# Designing an antibody Fv against TerB

How can one binder cover a greasy surface while satisfying the charges around it? The site on the tellurite resistance protein TerB, from the Bacteroidota/Chlorobiota group, poses this problem. Its helices and an adjoining loop mix nonpolar side chains with lysines, arginines and glutamates, which are costly to bury without a partner. Every structure and binding outcome here comes from computation rather than experiment.

The target, possibly one domain of the protein, is: MPSSHYKKVLLLLKSVIFNYHGLDEDEQKILKETAEQINGTEELHWVNQFILEDDLSAFDRARGFFNTIIGEFSKEQRLEIIRQIWDANRSKGYVSEIEATSLLKIAKDWGIQSDFIAYVRSIRNNT

The starting Fv is: VH: QVQLQQPGTDLVKPGASVKLSCKASGYDETYESNHWVKQRPGQGLEWIGNIDPNYGSVNQNEKFKNKATLTVDKSSSTAYMHLSSLTSEDSAVYYCAIGHLFDAYWGQGTTLTVSS VL: DIVMTQSQKFMSTSVGDRVSVTCKASQNADIEIAWYQQKPGQSPKALIYSTDFRHSGVPDRFTGSGSGTDFTLTISDVQSEDLTEYFCEQLRLTTFTFGGGTKLEIK

The predicted pose of the binder on its target:
């Protein structure tokens, strides 16, 4: 059963990255379904309030929040979270430059940038 | 392998306009962004702007807002830069570049000469 | 806009040496600095992204470091092909800017 911190990290990161190009109805549905699957509806409410406080600063504030708790997660858990976000965005048919750059910053903050880049490039080699 | 094709040279008269092209090939996925860079002879690199090929959003150096217009034809994977009201100050090499999966690829540049 | 300053226009070095090219931002660029190499008559080649991330195919002797306003490209065990020009670029704001360039020359 995932912790509340795990739920907040997954949902906040997914929501901030989705919001770069305006959160459409499909993305809102994906967020709601993700929250329901992990029993994270309360965490999704918290995420929505977090972003609404100041949407322009939301990514930088999210980085700060993650850095206070990321030590609770193994390298494997950190990588699994970022892979899920990357895959969710790529399933739209593309990943924009700001989305890719933002995830690389997160991966660097979390000490997994080399593994994340290897993952992204392994998908390229398999297509 | 990702490749960017730019015409090697273009010669134009002062006051005219020109549309420079940059055709991307060699991958199955949409690239993340297209950038344009100016370099005058013996000078450094000057960022002009970028365009997202999927959303069409443009970020541009304020210096070039009345000089350069960036567009993209997604169906042909070709980015364009339109330069207007040309002067000798516009004589330069113009590079296009793209980012793709955390790598950067540069075209060989188009040498633009503005001469009467 | 963030102004990027490479205060050394020219630096002299020898093959086998360790050299550091510096770049200073007029305001906080976080970790969002790229480094490029350009040989005469050629297009730029990307070396470093995100301050210290090496692009594919770039030799291990190229390393990037720094944060905030002070950034460094270090070349260990300098090779003759490294005696060329280097540019930094900030990527923090939506408008990017290059440094003025630093040319490495043989001592």
């Amino acid at each position: 059963m995932p912790s509340s911190h795990y739920k907040k990290v997954l949902l906040l990161l997914k929501s901030v990255i989705f919001n770069y190009h305006g959160l459409d109805e499909d993305e809102q549905k994906i967020l709601k379904e993700t929250a329901e699957q992990i029993n994270g509806t309360e965490e999704l409410h918290w995420v929505n309030q977090f972003i609404l406080e100041d949407d322009l600063s939301a990514f930088d504030r999210a980085r700060g929040f993650f850095n206070t708790i990321i030590g609770e997660f193994s390298k494997e858990q950190r990588l699994e979270i970022i892979r899920q976000i990357w895959d969710a965005n790529r399933s739209k048919g593309y990943v924009s430059e700001i989305e890719a750059t933002s995830l690389l910053k997160i991966a660097k903050d979390w000490g997994i940038q080399s593994d994340f880049i290897a993952y992204v490039r392994s998908i390229r080699n398999n297509t | 392998q990702v490749q960017l094709q730019q015409p090697g040279t273009d010669l134009v008269k002062p006051g005219a306009s020109v549309k420079l092209s940059c055709k991307a090939s060699g991958y199955d996925e949409t690239y993340e962004s297209n950038h344009w860079v100016k370099q005058r002879p013996g000078q450094g690199l000057e960022w002009i702007g970028n365009i997202d090929p999927n959303y069409g959003s443009v970020n541009q150096n304020e210096k070039f807002k009345n000089k350069a217009t960036l567009t993209v034809d997604k169906s042909s994977s070709t980015a364009y830069m339109h330069l207007s009201s040309l002067t000798s100050e516009d004589s330069a090499v113009y590079y296009c570049a793209i980012g793709h999966l955390f790598d950067a690829y540069w075209g060989q540049g188009t040498t633009l000469t503005v001469s009467s | 806009d963030i102004v990027m300053t490479q205060s050394q226009k020219f630096m002299s070095t020898s093959v086998g040496d360790r050299v550091s090219v510096t770049c200073k931002a007029s305001q906080n660029a976080d970790i969002e600095i790229a480094w490029y190499q350009q040989k005469p008559g050629q297009s730029p080649k990307a070396l470093i992204y995100s301050t210290d991330f090496r692009h594919s195919g770039v030799p291990d002797r190229f390393t990037g470091s720094g944060s905030g306003t002070d950034f460094t490209l270090t070349i260990s065990d300098v090779q003759s092909e490294d005696l060329t020009e280097y540019f930094c670029e900030q990527l923090r704001l939506t408008t990017f800017t290059f440094g003025g360039g630093t040319k490495l020359e043989i001592k």

Numbering is sequential along each chain. Binder residues are marked VH or VL, and unmarked residues belong to TerB.

Initially, VH Phe102 lies against Trp86, Ala100, Leu104, Phe116, Ile117 and Val120. Acidic binder residues meet the surrounding positive charges, while the first two VH loops reach Glu97 and Tyr94. This design is the first running best.

## VH Leu101Arg and VL Asp30Glu

What happens with an arginine in CDR-H3 and a longer acid in CDR-L1? The variant is expected to be a much weaker binder.

VH Leu101 rests on Trp86, Val120 and Arg124, and VL Asp30 forms a salt bridge with Arg63. The variant has no reliable pose, so its contacts are unknown. Arginine plausibly suits neither the nonpolar surface nor the nearby positive charge, though the longer acid may contribute.

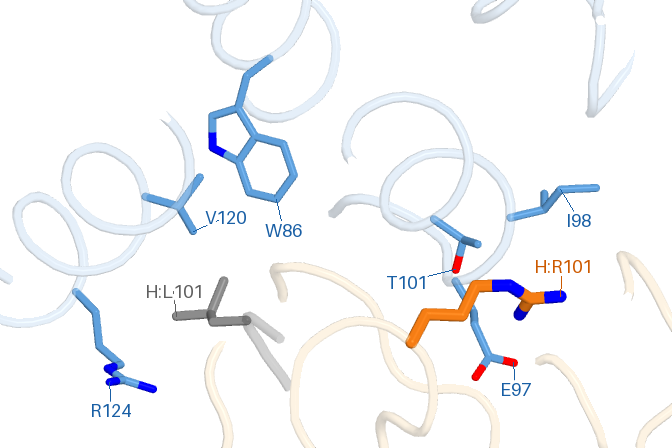
VH Leu101Arg, laid onto the earlier design's pose near Trp86, Val120 and Arg124, with the old side chain gray, the new one orange and target residues blue. In every panel, a dashed line is a polar contact in that particular model; the description keeps to bonds found in a majority of the models.

## VH Thr30Lys and VL Asp30Ser

How does lengthening one side chain while neutralizing another turn out? Together, these replacements are predicted to be deleterious.

VH Thr30 only grazes Tyr94, whereas lysine packs against it. In VL, serine gives up the Arg63 salt bridge and finds no lasting partner. The added packing may be too little to repay the lost charge pair.

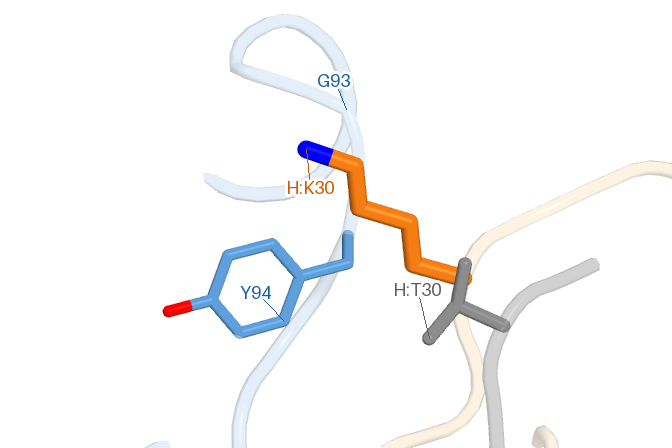
VH Thr30Lys beside Gly93 and Tyr94.

## VH Tyr55Ser and VL Asp52Trp

What if VH loses a ring and VL gains one? A much weaker binder is expected.

VH Tyr55 packs against His21 and Tyr94 and hydrogen-bonds to the latter, while VL Asp52 pairs with Lys108. No trustworthy pose emerges afterward. Serine offers little packing surface and tryptophan has no negative charge, so both sites may suffer.

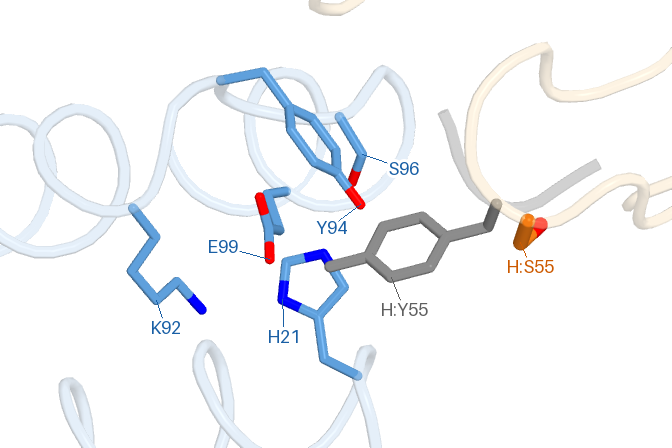
VH Tyr55Ser near His21, Tyr94 and Ser96.

## VH Asp52Gln and VH Tyr55Ser

How does that serine fare alongside a glutamine in CDR-H2? This variant is expected to be a weaker binder than the running best.

VH Asp52 only brushes His21 and Ser96. In a shifted pose, both new residues pack on Tyr94, but VH position 55 loses its hydrogen bond and its His21 contact. VH Asp28 and VH Thr30 gain Arg90, and the latter also meets Gly93, while VH Ser33 stops packing on Glu97 and VH Asn54 leaves Tyr94. The new contacts apparently fail to make up for the old.

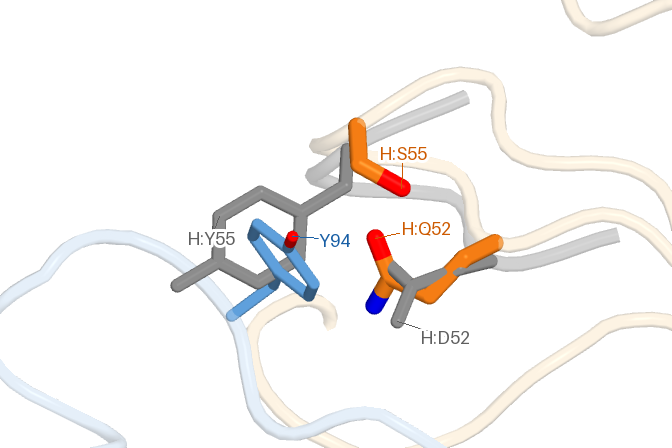
VH Tyr55Ser and VH Asp52Gln around Tyr94, with the old binder laid onto the new pose.

## VH Asn54Ala and VH His100Gln

What follows from altering two polar residues in separate loops? The pair is predicted to be strongly deleterious.

VH Asn54 packs on Tyr94, VH His100 scarcely reaches Arg124, and the variant cannot be placed with confidence. Such modest contacts do not explain so large a decline. Either residue might help shape its loop.

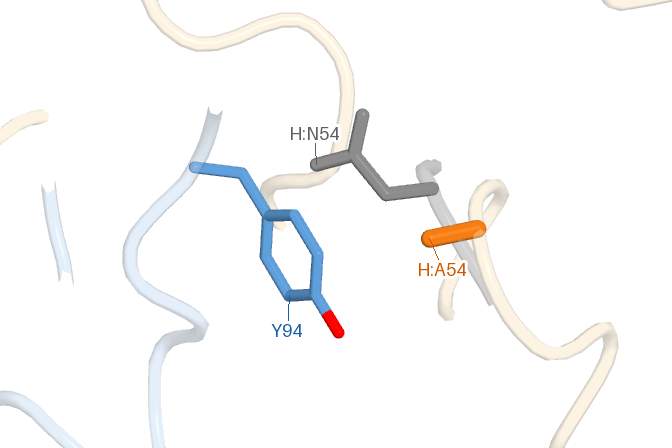
VH Asn54Ala next to Tyr94.

## VH Tyr105Asn and VL Asp30Ser

What does the VL serine do when paired with a smaller CDR-H3 residue? The variant is expected to be a far weaker binder.

The Arg63 salt bridge again loses its acid, and the pose becomes uncertain. VH Tyr105 only skims Arg124, yet this variant fares worse than the earlier one carrying the same serine. The tyrosine may support CDR-H3 from within, although the different accompanying replacements prevent a clean comparison.

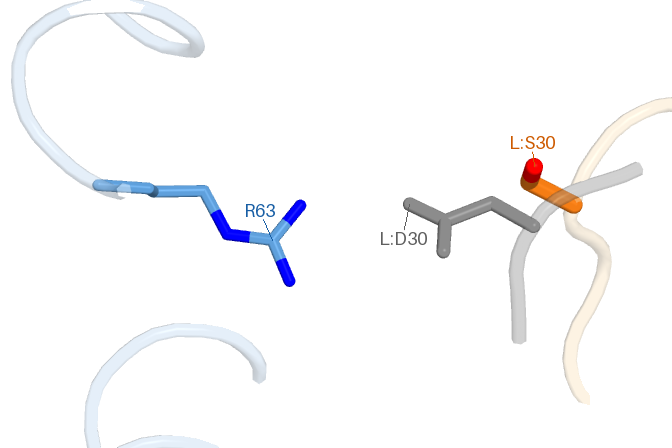
VL Asp30Ser near Arg63.

## VH Phe102Glu and VL Asp52Trp

What if an aromatic residue turns acidic and an acid turns aromatic? The exchange is predicted to be highly deleterious.

VH Phe102 covers the nonpolar patch, and its backbone hydrogen-bonds to Arg121. The variant yields no dependable pose. Glutamate would probably pay heavily to shed water there, while the VL tryptophan again removes a partner of Lys108.

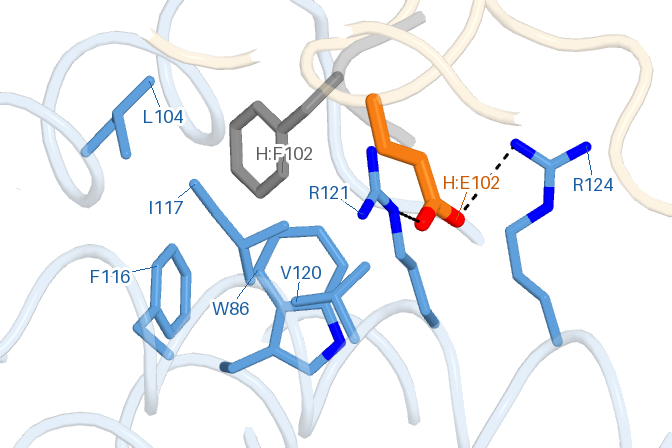
VH Phe102Glu among Trp86, Leu104, Phe116, Ile117 and Val120.

## VH Leu101Glu and VL Asp52Ser

How does the Fv respond to gaining an acid in VH and losing one in VL? It is expected to be a much weaker binder.

No convincing pose remains. Glutamate could in principle pair with Arg124, but it replaces leucine's packing on Trp86 and Val120, and serine cannot form the Lys108 salt bridge. Variants with either charge at VH position 101 fare badly, suggesting a nonpolar preference, though neither isolates it.

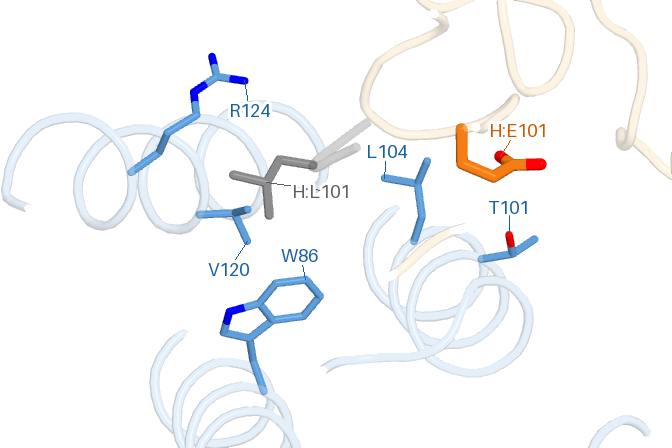
VH Leu101Glu, laid onto the earlier design's pose beside Trp86, Val120 and Arg124.

## VH Asp103Phe and VL Tyr49His

What comes of a new ring in CDR-H3 and a smaller one in the VL framework? The combination is predicted to be strongly deleterious.

VH Asp103 bridges Arg121 and Arg124, and VL Tyr49 lies against Leu104. The variant's placement is unresolved. Phenylalanine would leave the arginines without that acid, and the more polar histidine may cover leucine less well.

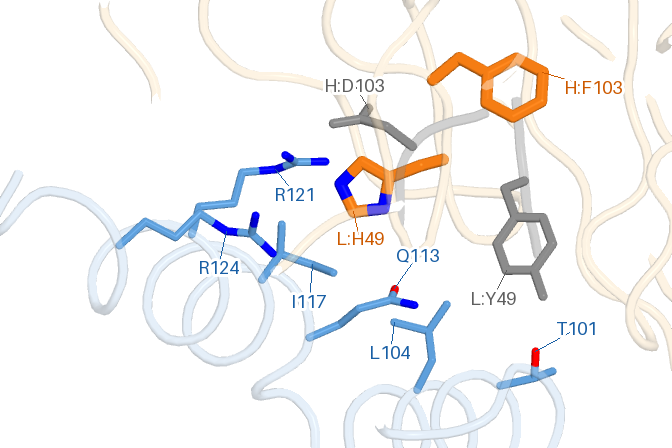
VL Tyr49His and VH Asp103Phe near Leu104, Arg121 and Arg124.

## VH Tyr55Ala and VL Asp52Lys

What is the effect of trimming the tyrosine while reversing a charge? A weaker binder is expected.

There is no reliable pose to inspect. Alanine lacks the ring that meets His21 and Tyr94, and lysine could repel Lys108. The contacts do not explain why the decline is smaller than with serine and tryptophan at these positions.

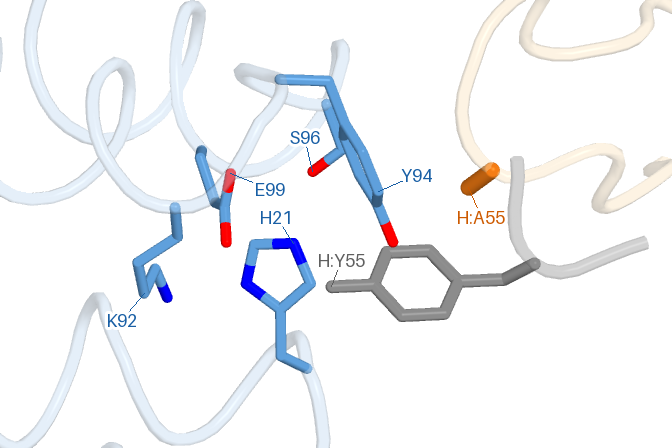
VH Tyr55Ala near His21, Tyr94 and Ser96.

## VH Glu29Tyr and VL Ser50Trp

How do added aromatics in CDR-H1 and CDR-L2 fare? They are jointly predicted to be deleterious.

VH position 29 has no persistent contact before or after. At VL position 50, a backbone hydrogen bond to Lys108 gives way to packing on Thr101 and Leu104. The pose moves, bringing VH Tyr27 onto Arg124 and VH Tyr31 onto Trp86 and Val120, while VH Ser33 loses its packing on Glu97. Tryptophan's bulk may force a less favorable fit.

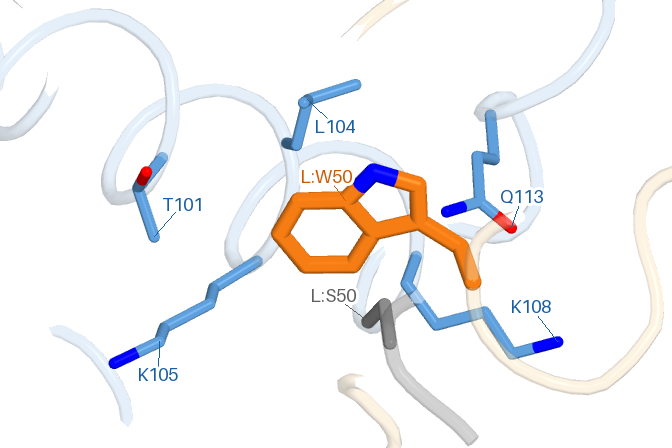
VL Ser50Trp near Thr101, Leu104 and Lys108.

## VH Glu32Tyr and VL Arg92Tyr

What happens when two charged residues become tyrosines? The variant is expected to be a stronger binder, and it becomes the running best.

VH Glu32 presses against Glu97, putting like charges together. Tyrosine keeps that packing, adds Ala100 and hydrogen-bonds to Arg124. VL position 92 has no stable contact in either form, while VL Glu32 gains packing on Lys108. Relieved repulsion and better packing could explain the gain, but removing an arginine near a positively charged site may also help.

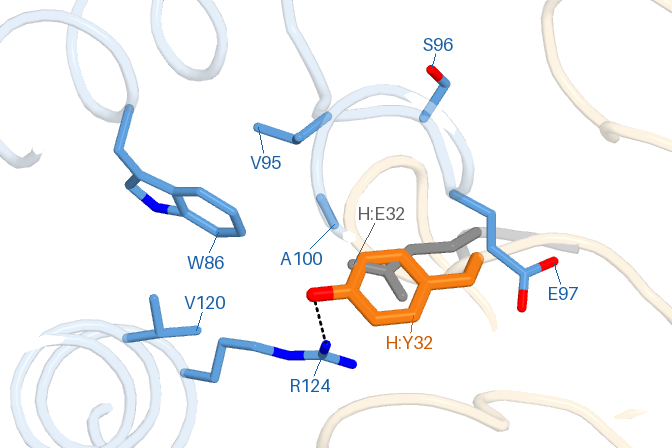
VH Glu32Tyr near Glu97, Ala100 and Arg124.

## VL Ile31Phe and VL Glu32Asp

With both tyrosines retained, what do a ring and a shorter acid in CDR-L1 do? The pair is predicted to be beneficial and carries forward in the new running best.

In the preceding design, VL Ile31 no longer holds a steady contact, whereas phenylalanine packs on Lys108. VL Glu32 pairs with Lys105 and Lys108 and packs on the latter; aspartate keeps only the Lys105 bridge. VL Asp30 also loses a backbone hydrogen bond to Lys105. A ring along lysine's hydrocarbon stem may outweigh these losses, though neither replacement is tested alone.

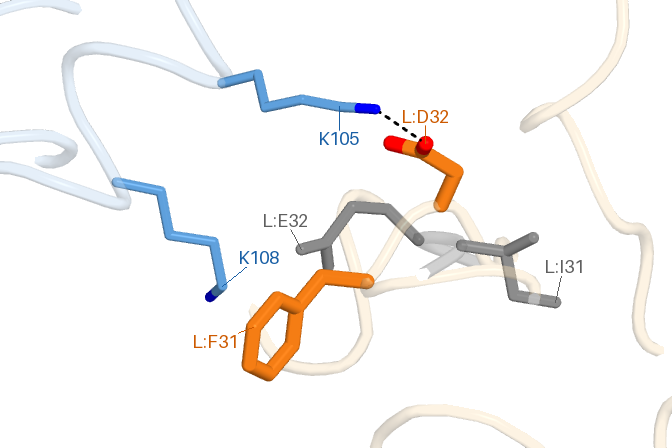
VL Glu32Asp and VL Ile31Phe beside Lys105 and Lys108.

## VH Asn50Tyr and VH Asp103Glu

What about enlarging a CDR-H2 residue and lengthening the CDR-H3 acid? This variant is expected to be a weaker binder, so the running best stands.

VH Asn50 just reaches Glu97, and tyrosine makes no lasting target contact. Glutamate preserves the Arg121 salt bridge and adds packing there. Elsewhere, VH Glu29 pairs with Arg90, VH Thr30 meets Tyr94 and VH Phe102 regains Trp86. These gains leave the decline unexplained.

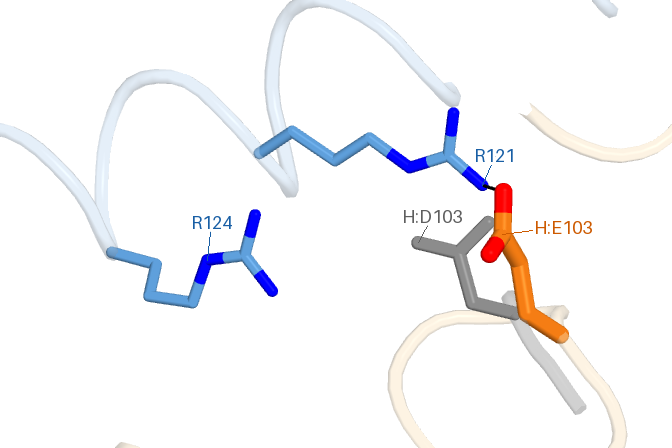
VH Asp103Glu near Arg121 and Arg124.

## The overall best design

The best design combines VH Glu32Tyr with VL Ile31Phe, VL Glu32Asp and VL Arg92Tyr. It is expected to be a much stronger binder than the start, and its interface is confidently modelled.

Its sequence is: VH: QVQLQQPGTDLVKPGASVKLSCKASGYDETYYSNHWVKQRPGQGLEWIGNIDPNYGSVNQNEKFKNKATLTVDKSSSTAYMHLSSLTSEDSAVYYCAIGHLFDAYWGQGTTLTVSS VL: DIVMTQSQKFMSTSVGDRVSVTCKASQNADFDIAWYQQKPGQSPKALIYSTDFRHSGVPDRFTGSGSGTDFTLTISDVQSEDLTEYFCEQLYLTTFTFGGGTKLEIK

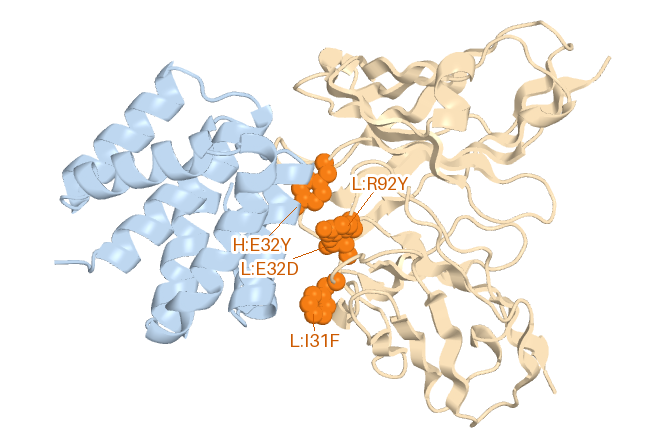
The final complex, with the target pale blue, the binder pale orange and side chains that differ from the start as orange spheres.

## What TerB wants from a binder

Because the replacements come in pairs, these preferences are inferences. At the center, the predictions favor an aromatic VH Phe102 on Ala100, Leu104, Phe116, Ile117 and Val120, supported by nonpolar VH Leu101 and the rings of VL Tyr49 and VL Phe53.

Around it, they favor acids facing positive charges: VH Asp103 at Arg121, VL Asp30 at Arg63 and Lys105, VL Asp32 at Lys105, and VL Asp52 at Lys108. Rings suit the edges, with VH Tyr55 on His21 and Tyr94, VH Tyr32 on Glu97 and Ala100, and VL Phe31 on Lys108. VH His35 supplies a hydrogen bond to Glu97.

The predictions discourage charge on the nonpolar patch, an acid against Glu97, removal of the paired aspartates, a small residue at VH position 55 and bulk at VL position 50. They also advise care with lightly contacting residues such as VH His100 and VH Tyr105, which may hold their loop in shape.